Nanobody recognition of a MarR family transcriptional regulator

A proline near the end of a helix marks the site examined here on a DNA-binding transcriptional regulator of the MarR family. Its ring offers a nonpolar surface and its backbone carbonyl can accept a hydrogen bond. Leucines lie beside it, and a neighbouring helical stretch mixes nonpolar and charged side chains.

Target sequence: MDFARAKQVNDAVRTLAMRHRAAAAQLLAPLGLHPGQEVLLLELHASGPRTQAQLAAASGCEPPTITGSVRRLEAAGLVVRRPSPTDGRATIVELSDRARSLLPALEDAWCELAARTLAAVSTDPDGLTATLAEAAEGLRPPG

Starting nanobody (VHH): QVQLVESGGGLVQPGRSLRLSCAASGYDGIFSLMAWYRQAPGKQRELVASILDSGITNYADSVKGRFTISRDNGKNTVYLQMNSLKPEDTAVYYCNVGAGRYWGQGTQVTVSS

Modelled complex:
Amino acid sequence: MDFARAKQVNDAVRTLAMRHRAAAAQLLAPLGLHPGQEVLLLELHASGPRTQAQLAAASGCEPPTITGSVRRLEAAGLVVRRPSPTDGRATIVELSDRARSLLPALEDAWCELAARTLAAVSTDPDGLTATLAEAAEGLRPPG
Amino acid sequence: QVQLVESGGGLVQPGRSLRLSCAASGYDGIFSLMAWYRQAPGKQRELVASILDSGITNYADSVKGRFTISRDNGKNTVYLQMNSLKPEDTAVYYCNVGAGRYWGQGTQVTVSS
């Protein structure tokens, strides 16, 4: 692949990622949320209580980054933390009642973000989603 | 077809109060989130306040302690009580529902001596 074609691919990915994050920020602001926080709340909603290590793995974050994000969510009253009953060195994170009450609005925002993302795309949504997922899997770090 | 009707705007002196209302029609059910935004001339539209169907609220820092958002789920109506108004609160105020999907036409609020 020559540089001109490579630049087209990399620029398209970068522009989509930047604009998707900006749109997410706008849709999350009325909920008092910043981009990235919704990922953790939605993961906890789907999977129930998780260790911080499990959240890091699910979100693709490094452990120090996930610790900071969880602390900010706890300070906002959106999660609670407790020691794992089976591993005293692990921390269990779960949704607070406040977080559970905002989930319907968060799900509405997530659906609207998807709708805006696809609004001008002529490609079948399932086809585009599968292609993006395949590309993202190919970029998974080794090991 | 969802329609939003704002009311309650006007011209007032600094330090006075206004109450905005926005009634939603054409929707079966209760919106999870209702919000007020404002746009001053030459500025971008900004969030003022939001309220969940549970009653949980969120406010922009610039209005905390002065503005109160409330809602009546039975009427699909959201309110904004604006106290201690300042000239910098001058803007067109818009209500928004449906996660940014539906917007009112806006109501002008002008705060001047």

All structures and outcomes are computed rather than measured, with each effect reflecting how a prediction model rates the interface. Numbering is sequential along each chain and follows no antibody scheme.

In the starting design, binder Leu33, Leu47 and Ser50 surround the proline, target Pro30. In the binder's CDR2 loop, Leu52 meets target Leu102 and Ile56 meets target Arg98, while its CDR3 loop reaches target Asp108, Glu112 and Arg116. Each design is made from and compared with the current lead, initially this starting nanobody. All substitutions are in the binder.

Design 1. The CDR2 substitution p.Ser50Trp is predicted to weaken binding greatly. Binder Ser50 rests against target Pro30 and hydrogen bonds to its backbone, whereas the tryptophan variant cannot be placed reliably on the target. The indole probably needs more room than this close contact allows, and it cannot reproduce the geometry of the hydroxyl.

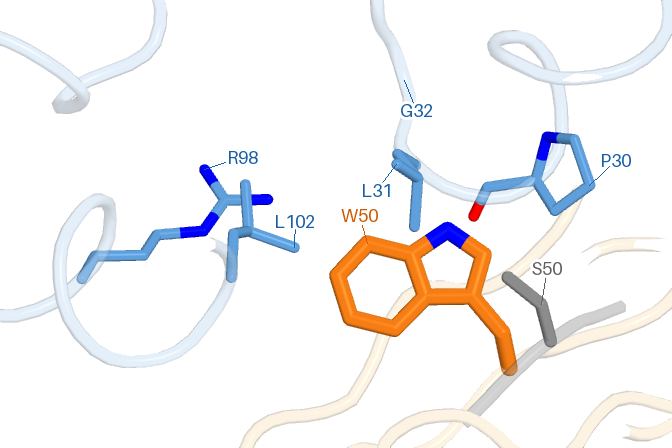
The site of p.Ser50Trp, with the old side chain gray, the new one orange, and target Pro30, Leu31, Gly32, Arg98 and Leu102 blue. The close-ups each come from a single predicted structure, whose polar contacts are dashed; the text counts only contacts that most of the models share.

Design 2. With p.Ser54Gly/p.Arg101Ser, predicted binding is much weaker. Binder Ser54 only grazes target Ser101, but binder Arg101 in CDR3 forms a salt bridge with target Glu112. The variant yields no dependable complex. Loss of the charge pair is a plausible cause, although glycine could also loosen CDR2.

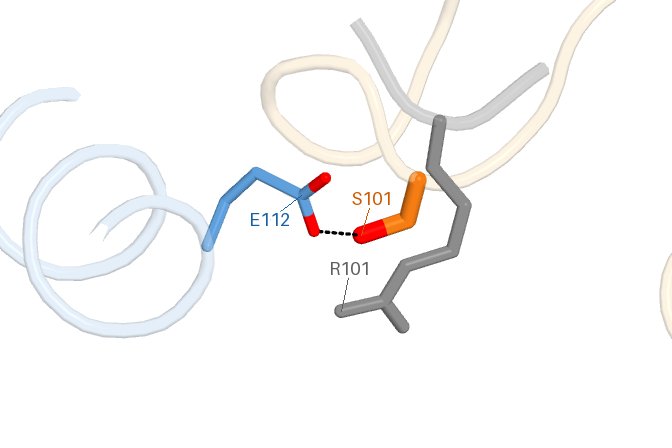
The p.Arg101Ser substitution beside target Glu112.

Design 3. The pair p.Ser50His/p.Arg101Phe is also predicted to weaken binding sharply. A ring replaces the small serine at target Pro30, and an uncharged ring replaces the partner of target Glu112. Either could be responsible, and the binder's position is too uncertain to reveal new contacts.

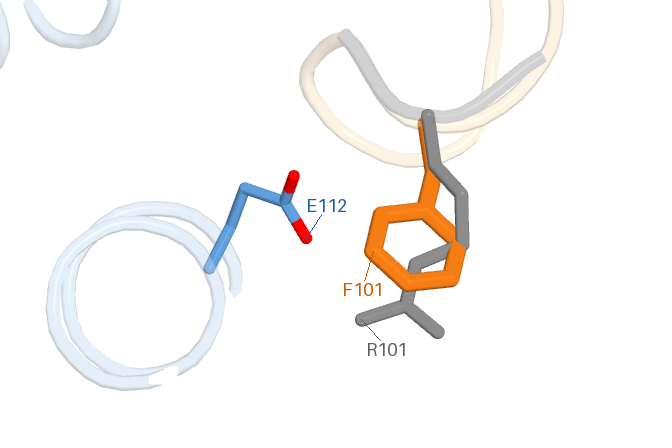
The p.Arg101Phe substitution near target Glu112, with the variant laid onto the earlier design's pose.

Design 4. A large loss of predicted binding follows p.Ser50Val/p.Ile56Gly. Valine is compact but has no hydroxyl for the backbone of target Pro30, and glycine removes the side chain that lies against target Arg98. Two CDR2 contacts are thus altered at once, and no convincing arrangement emerges.

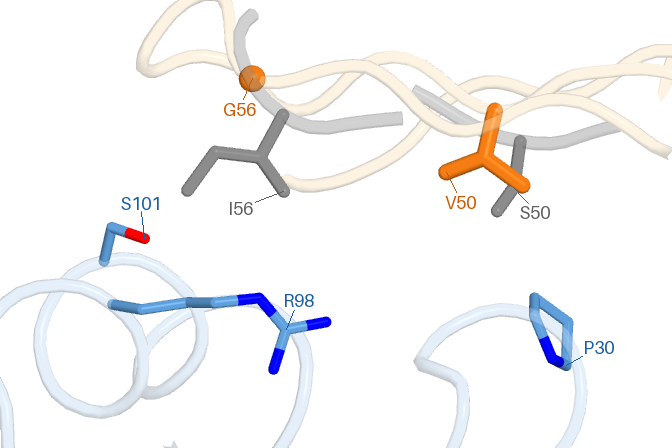
The p.Ser50Val/p.Ile56Gly substitutions with target Pro30, Arg98 and Ser101.

Design 5. Combining p.Ser32Thr/p.Ser54Gln is predicted to weaken binding severely. Binder Ser32 in CDR1 sits against target Pro104 and Ala105, while binder Ser54 lies at the rim near target Ser101. Threonine's branch or glutamine's length may fit poorly, but without a trustworthy structure the cause remains open.

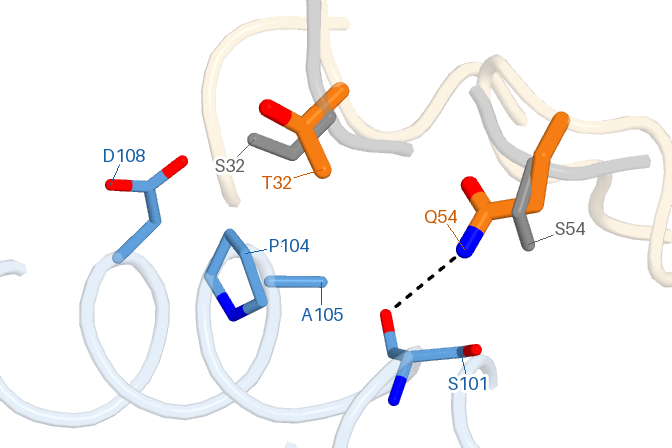
The p.Ser32Thr/p.Ser54Gln substitutions with target Ser101, Pro104, Ala105 and Asp108.

Design 6. In CDR3, p.Ala99His leaves predicted binding about the same. Alanine contacts only target Asp108. Histidine also reaches target Ala105, Ala109 and Glu112, and its backbone hydrogen bonds to target Arg116. However, binder Ser32 loses target Pro104 and binder Ile56 loses target Arg98. A ring appears to fit here, but these losses or the cost of burying a polar imidazole may cancel the gain. The starting design remains the current lead.

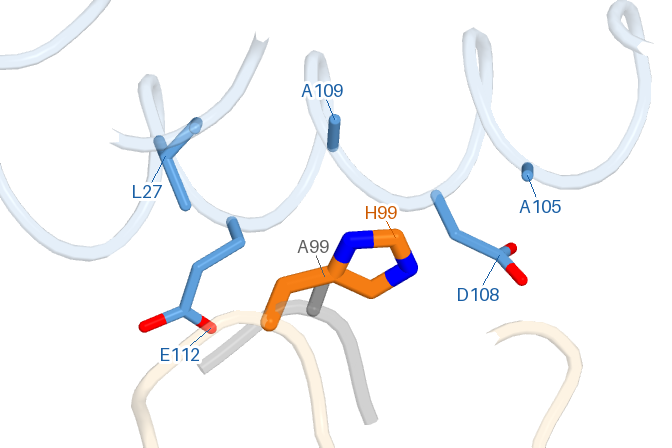
The p.Ala99His substitution among target Leu27, Ala105, Asp108, Ala109 and Glu112.

Design 7. Modelled binding falls steeply with p.Ser32Leu/p.Gly100Arg. In the current lead, binder Ser32 lies close to target Pro104 and Ala105, and the backbone of binder Gly100 hydrogen bonds to target Arg116. The variant has no reliable placement. Leucine may crowd the helix, and arginine may strain the loop or repel target Arg116.

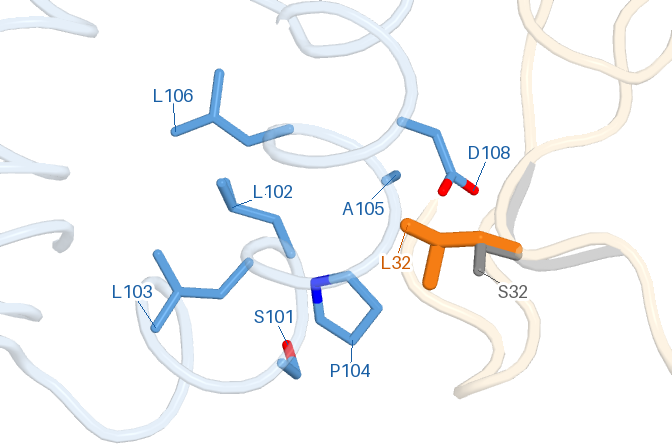
The p.Ser32Leu substitution, laid onto the earlier design's pose, near target residues including Ser101, Pro104, Ala105 and Asp108.

Design 8. The substitution p.Ala99Phe is predicted to strengthen binding. Phenylalanine keeps alanine's contact with target Asp108, adds target Leu27, Leu31, Ala105 and Ala109, and hydrogen bonds through its backbone to target Arg116. Unlike histidine, it engages the two leucines, so the gain probably comes from a nonpolar ring bridging both helices. Three contacts lapse: binder Ser32 with target Pro104, binder Leu47 with target Ala29, and binder Ile56 with target Arg98. This design becomes the current lead.

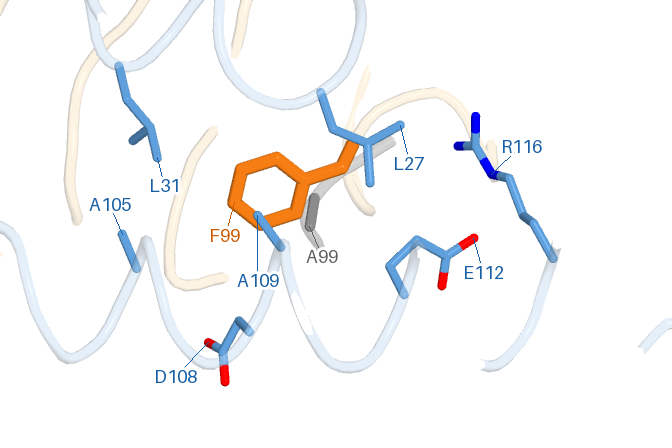
The p.Ala99Phe substitution among target Leu27, Leu31, Ala105, Asp108, Ala109, Glu112 and Arg116.

Design 9. One position along, p.Gly100Ser is predicted to weaken binding. Glycine now only brushes target Arg116. Serine adds a marginal contact with target Leu27, while binder Leu33 loses target Leu31. Since both designs that replace this glycine fare worse, its small size or backbone freedom may help CDR3 settle.

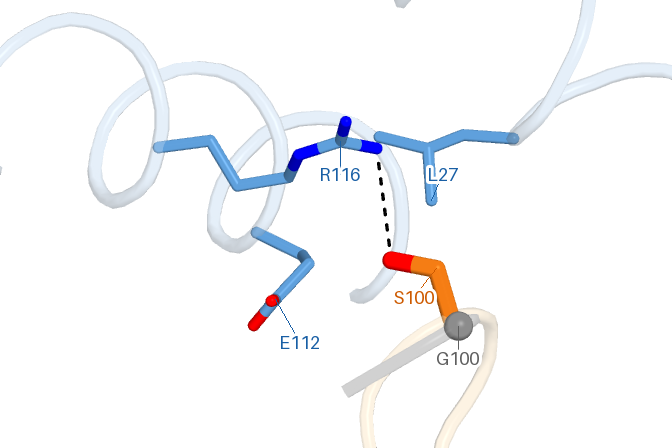
The p.Gly100Ser substitution with target Leu27, Glu112 and Arg116.

Design 10. For p.Leu33Phe/p.Ile56Thr, the prediction is much weaker binding. Binder Leu33 covers target Pro30 and Leu31, whereas binder Ile56 now merely skims target Arg98 and Ser101. No credible complex results. Crowding by phenylalanine at the centre of the site seems likely, though the threonine cannot be excluded as a cause.

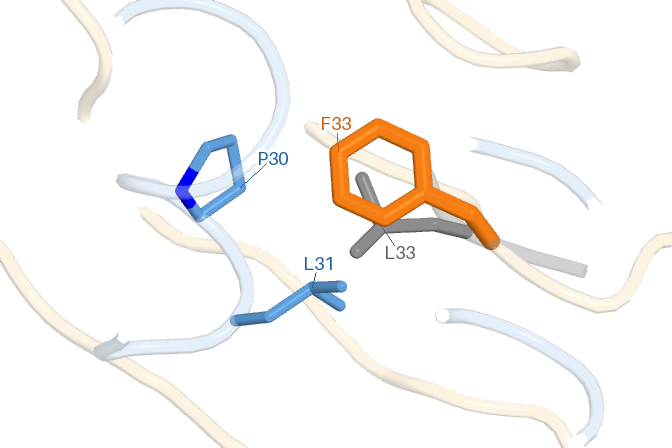
The p.Leu33Phe substitution beside target Pro30 and Leu31.

Design 11. On its own, p.Ser50Leu is predicted to weaken binding. Leucine still touches target Pro30 but gives up the hydrogen bond to its backbone. Binder Leu33 and Leu47 both lose that proline, and Leu33 also loses target Leu31. Tryptophan, histidine, valine and leucine are all larger than serine and lack its hydroxyl, which suggests that this position suits a small hydrogen bond donor.

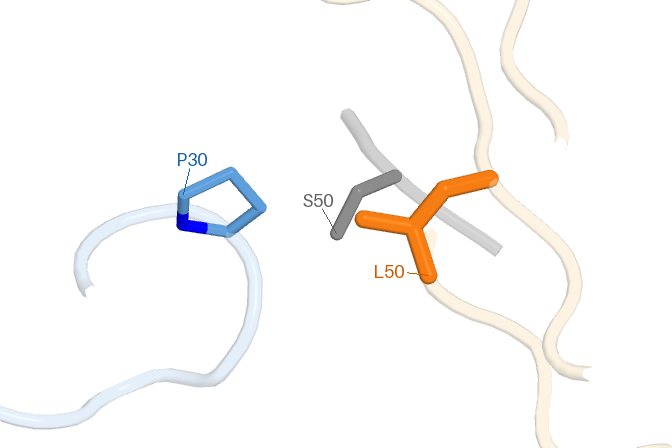
The p.Ser50Leu substitution beside target Pro30.

Design 12. Predicted binding weakens with p.Phe99Ala/p.Arg101Lys. Alanine retains only target Asp108 and Ala109, and lysine scarcely reaches target Glu112, so the salt bridge disappears although the charge is conserved. Some starting contacts return, including the backbone hydrogen bond of binder Gly100 with target Arg116, but binder Ser32 loses a hydrogen bond to target Asp108. Design 8 implicates the missing ring, leaving lysine's share unclear.

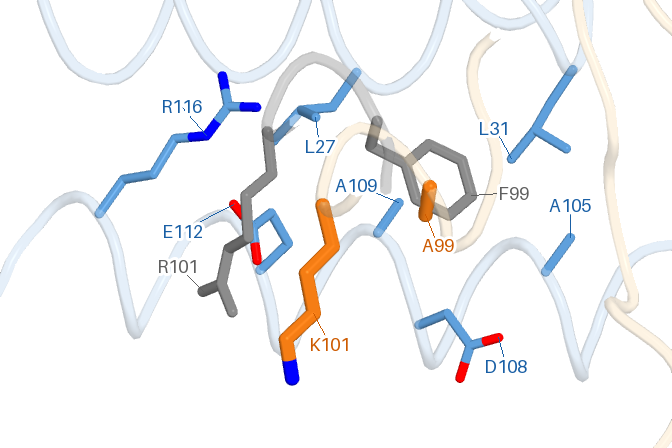
The p.Phe99Ala/p.Arg101Lys substitutions with target Leu27, Leu31, Ala105, Asp108, Ala109, Glu112 and Arg116.

Design 13. The pair p.Ser32Asn/p.Ser54Asp is predicted to strengthen binding. Asparagine preserves serine's contact with target Ala105 and its hydrogen bond to target Asp108. It also reaches target Pro104 and hydrogen bonds to its backbone, as a longer side chain with an amide can. Binder position 54 goes from no consistent contact to a faint one with target Ser101, and binder Phe99 gains target Pro30. The contacts point to asparagine, but neither substitution is tested alone. Both join Phe99 in the current lead.

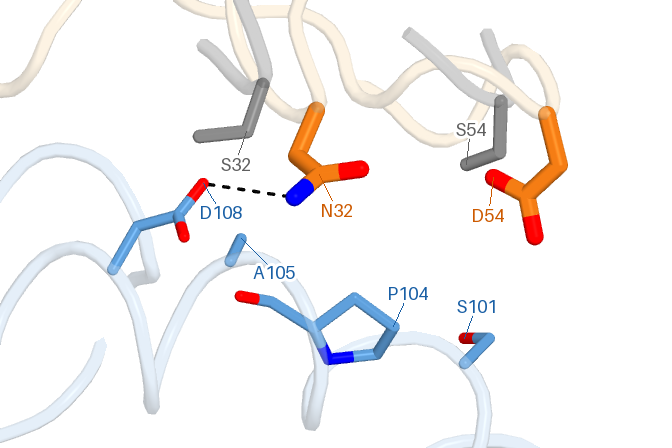
The p.Ser32Asn/p.Ser54Asp substitutions with target Ser101, Pro104, Ala105 and Asp108.

Design 14. In CDR2, p.Ile56Trp/p.Asn58Ile is predicted to strengthen binding further. Where binder Ile56 only grazes target Ser101, tryptophan lies against target Arg98, whose long, cationic side chain is a natural partner for an indole. Binder position 58 trades a hydrogen bond to the backbone of target Ala29 for nonpolar contact with target Leu31. Greater burial of surface may explain their joint effect, and both substitutions are carried forward.

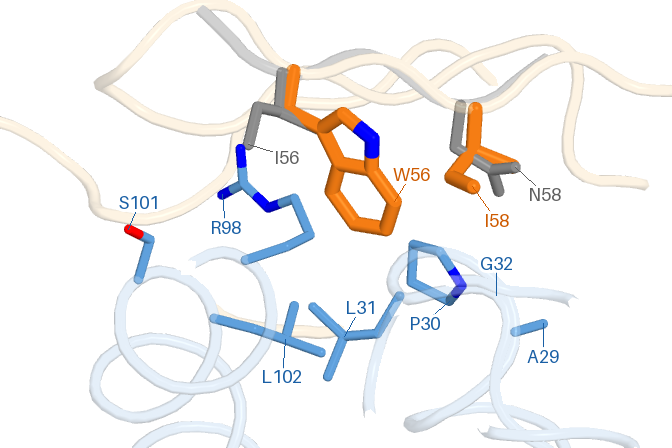
The p.Ile56Trp/p.Asn58Ile substitutions near target residues including Ala29, Pro30, Leu31, Arg98 and Ser101.

Design 15. Enlarging the CDR3 ring through p.Phe99Trp is predicted to weaken binding. Tryptophan keeps all of phenylalanine's partners except target Pro30. Elsewhere, binder Asn32 loses target Pro104, binder Leu33 loses target Leu31, and binder Leu52 loses target Leu102. The larger ring may prop the interface open at the expense of the other loops.

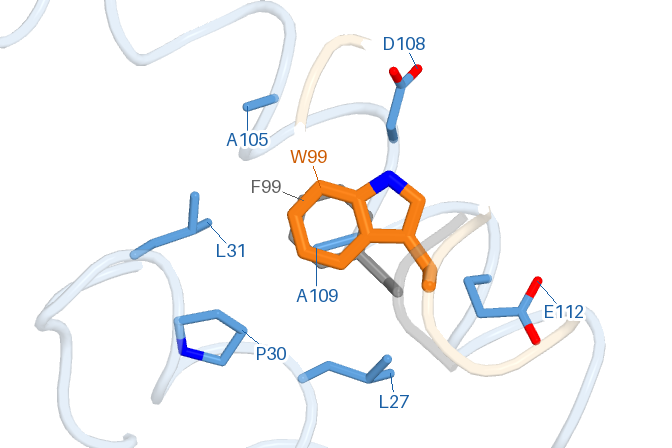
The p.Phe99Trp substitution among target Leu27, Pro30, Leu31, Ala105, Asp108, Ala109 and Glu112.

Design 16. Together, p.Asn32Thr/p.Trp56Asp are predicted to weaken binding greatly. Threonine keeps target Ala105 and the hydrogen bond to target Asp108 but loses target Pro104. Aspartate replaces the indole's contact with target Arg98 by a salt bridge. Binder Leu52 also parts from target Leu102, and binder Phe99 from target Pro30. The new charge pair apparently cannot repay the lost packing, though the effect cannot be divided between the substitutions.

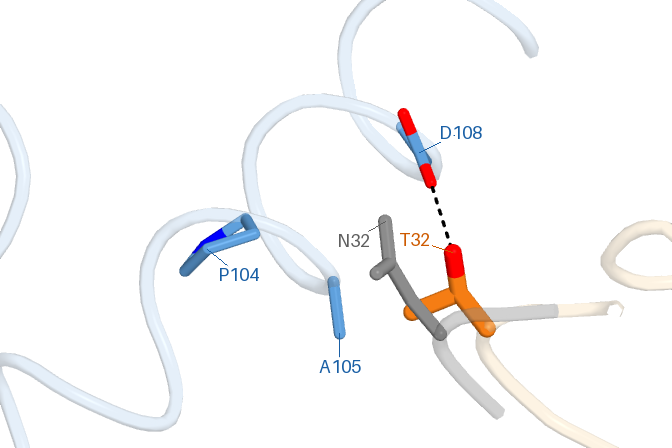
The p.Asn32Thr substitution with target Pro104, Ala105 and Asp108.

The best design overall is design 14, which carries p.Ser32Asn/p.Ser54Asp/p.Ile56Trp/p.Asn58Ile/p.Ala99Phe. It is predicted to bind far more strongly than the starting nanobody, and its interface is modelled with confidence.

Final sequence: QVQLVESGGGLVQPGRSLRLSCAASGYDGIFNLMAWYRQAPGKQRELVASILDDGWTIYADSVKGRFTISRDNGKNTVYLQMNSLKPEDTAVYYCNVGFGRYWGQGTQVTVSS

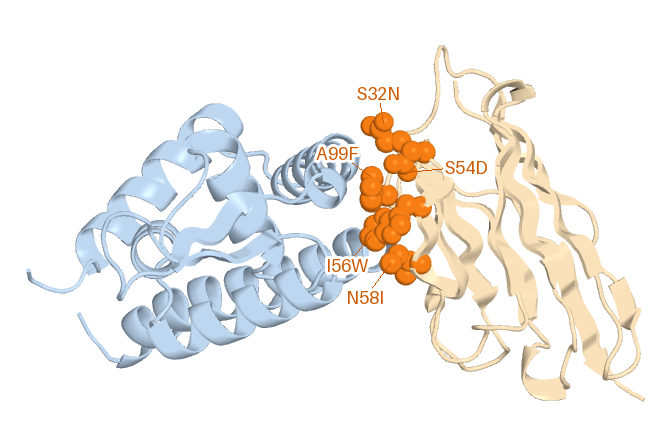
The whole final complex, with the target pale blue, the binder pale orange, and side chains that differ from the start as orange spheres.

The predictions favor a binder that encloses target Pro30 closely, with a small hydrogen bond donor at binder position 50 and leucines at 33 and 47. Binder Leu52 and Ile58 extend this nonpolar surface to target Leu102 and Leu31, respectively. The clearest single gain is phenylalanine at binder position 99, spanning both helices, where histidine does about as well as alanine and tryptophan appears too large.

Around this core, and mostly on the evidence of paired substitutions, the predictions favor binder Asn32 against target Pro104 and Asp108, binder Trp56 against target Arg98, and binder Arg101 paired with target Glu112. Binder Asp54 also forms a salt bridge with target Arg98 in the final model. The predictions argue against enlarging binder Ser50 or Gly100 and, less certainly, against threonine or leucine at binder position 32, phenylalanine at 33, replacing the arginine at 101, or trading the aromatic surface at 56 for a charge.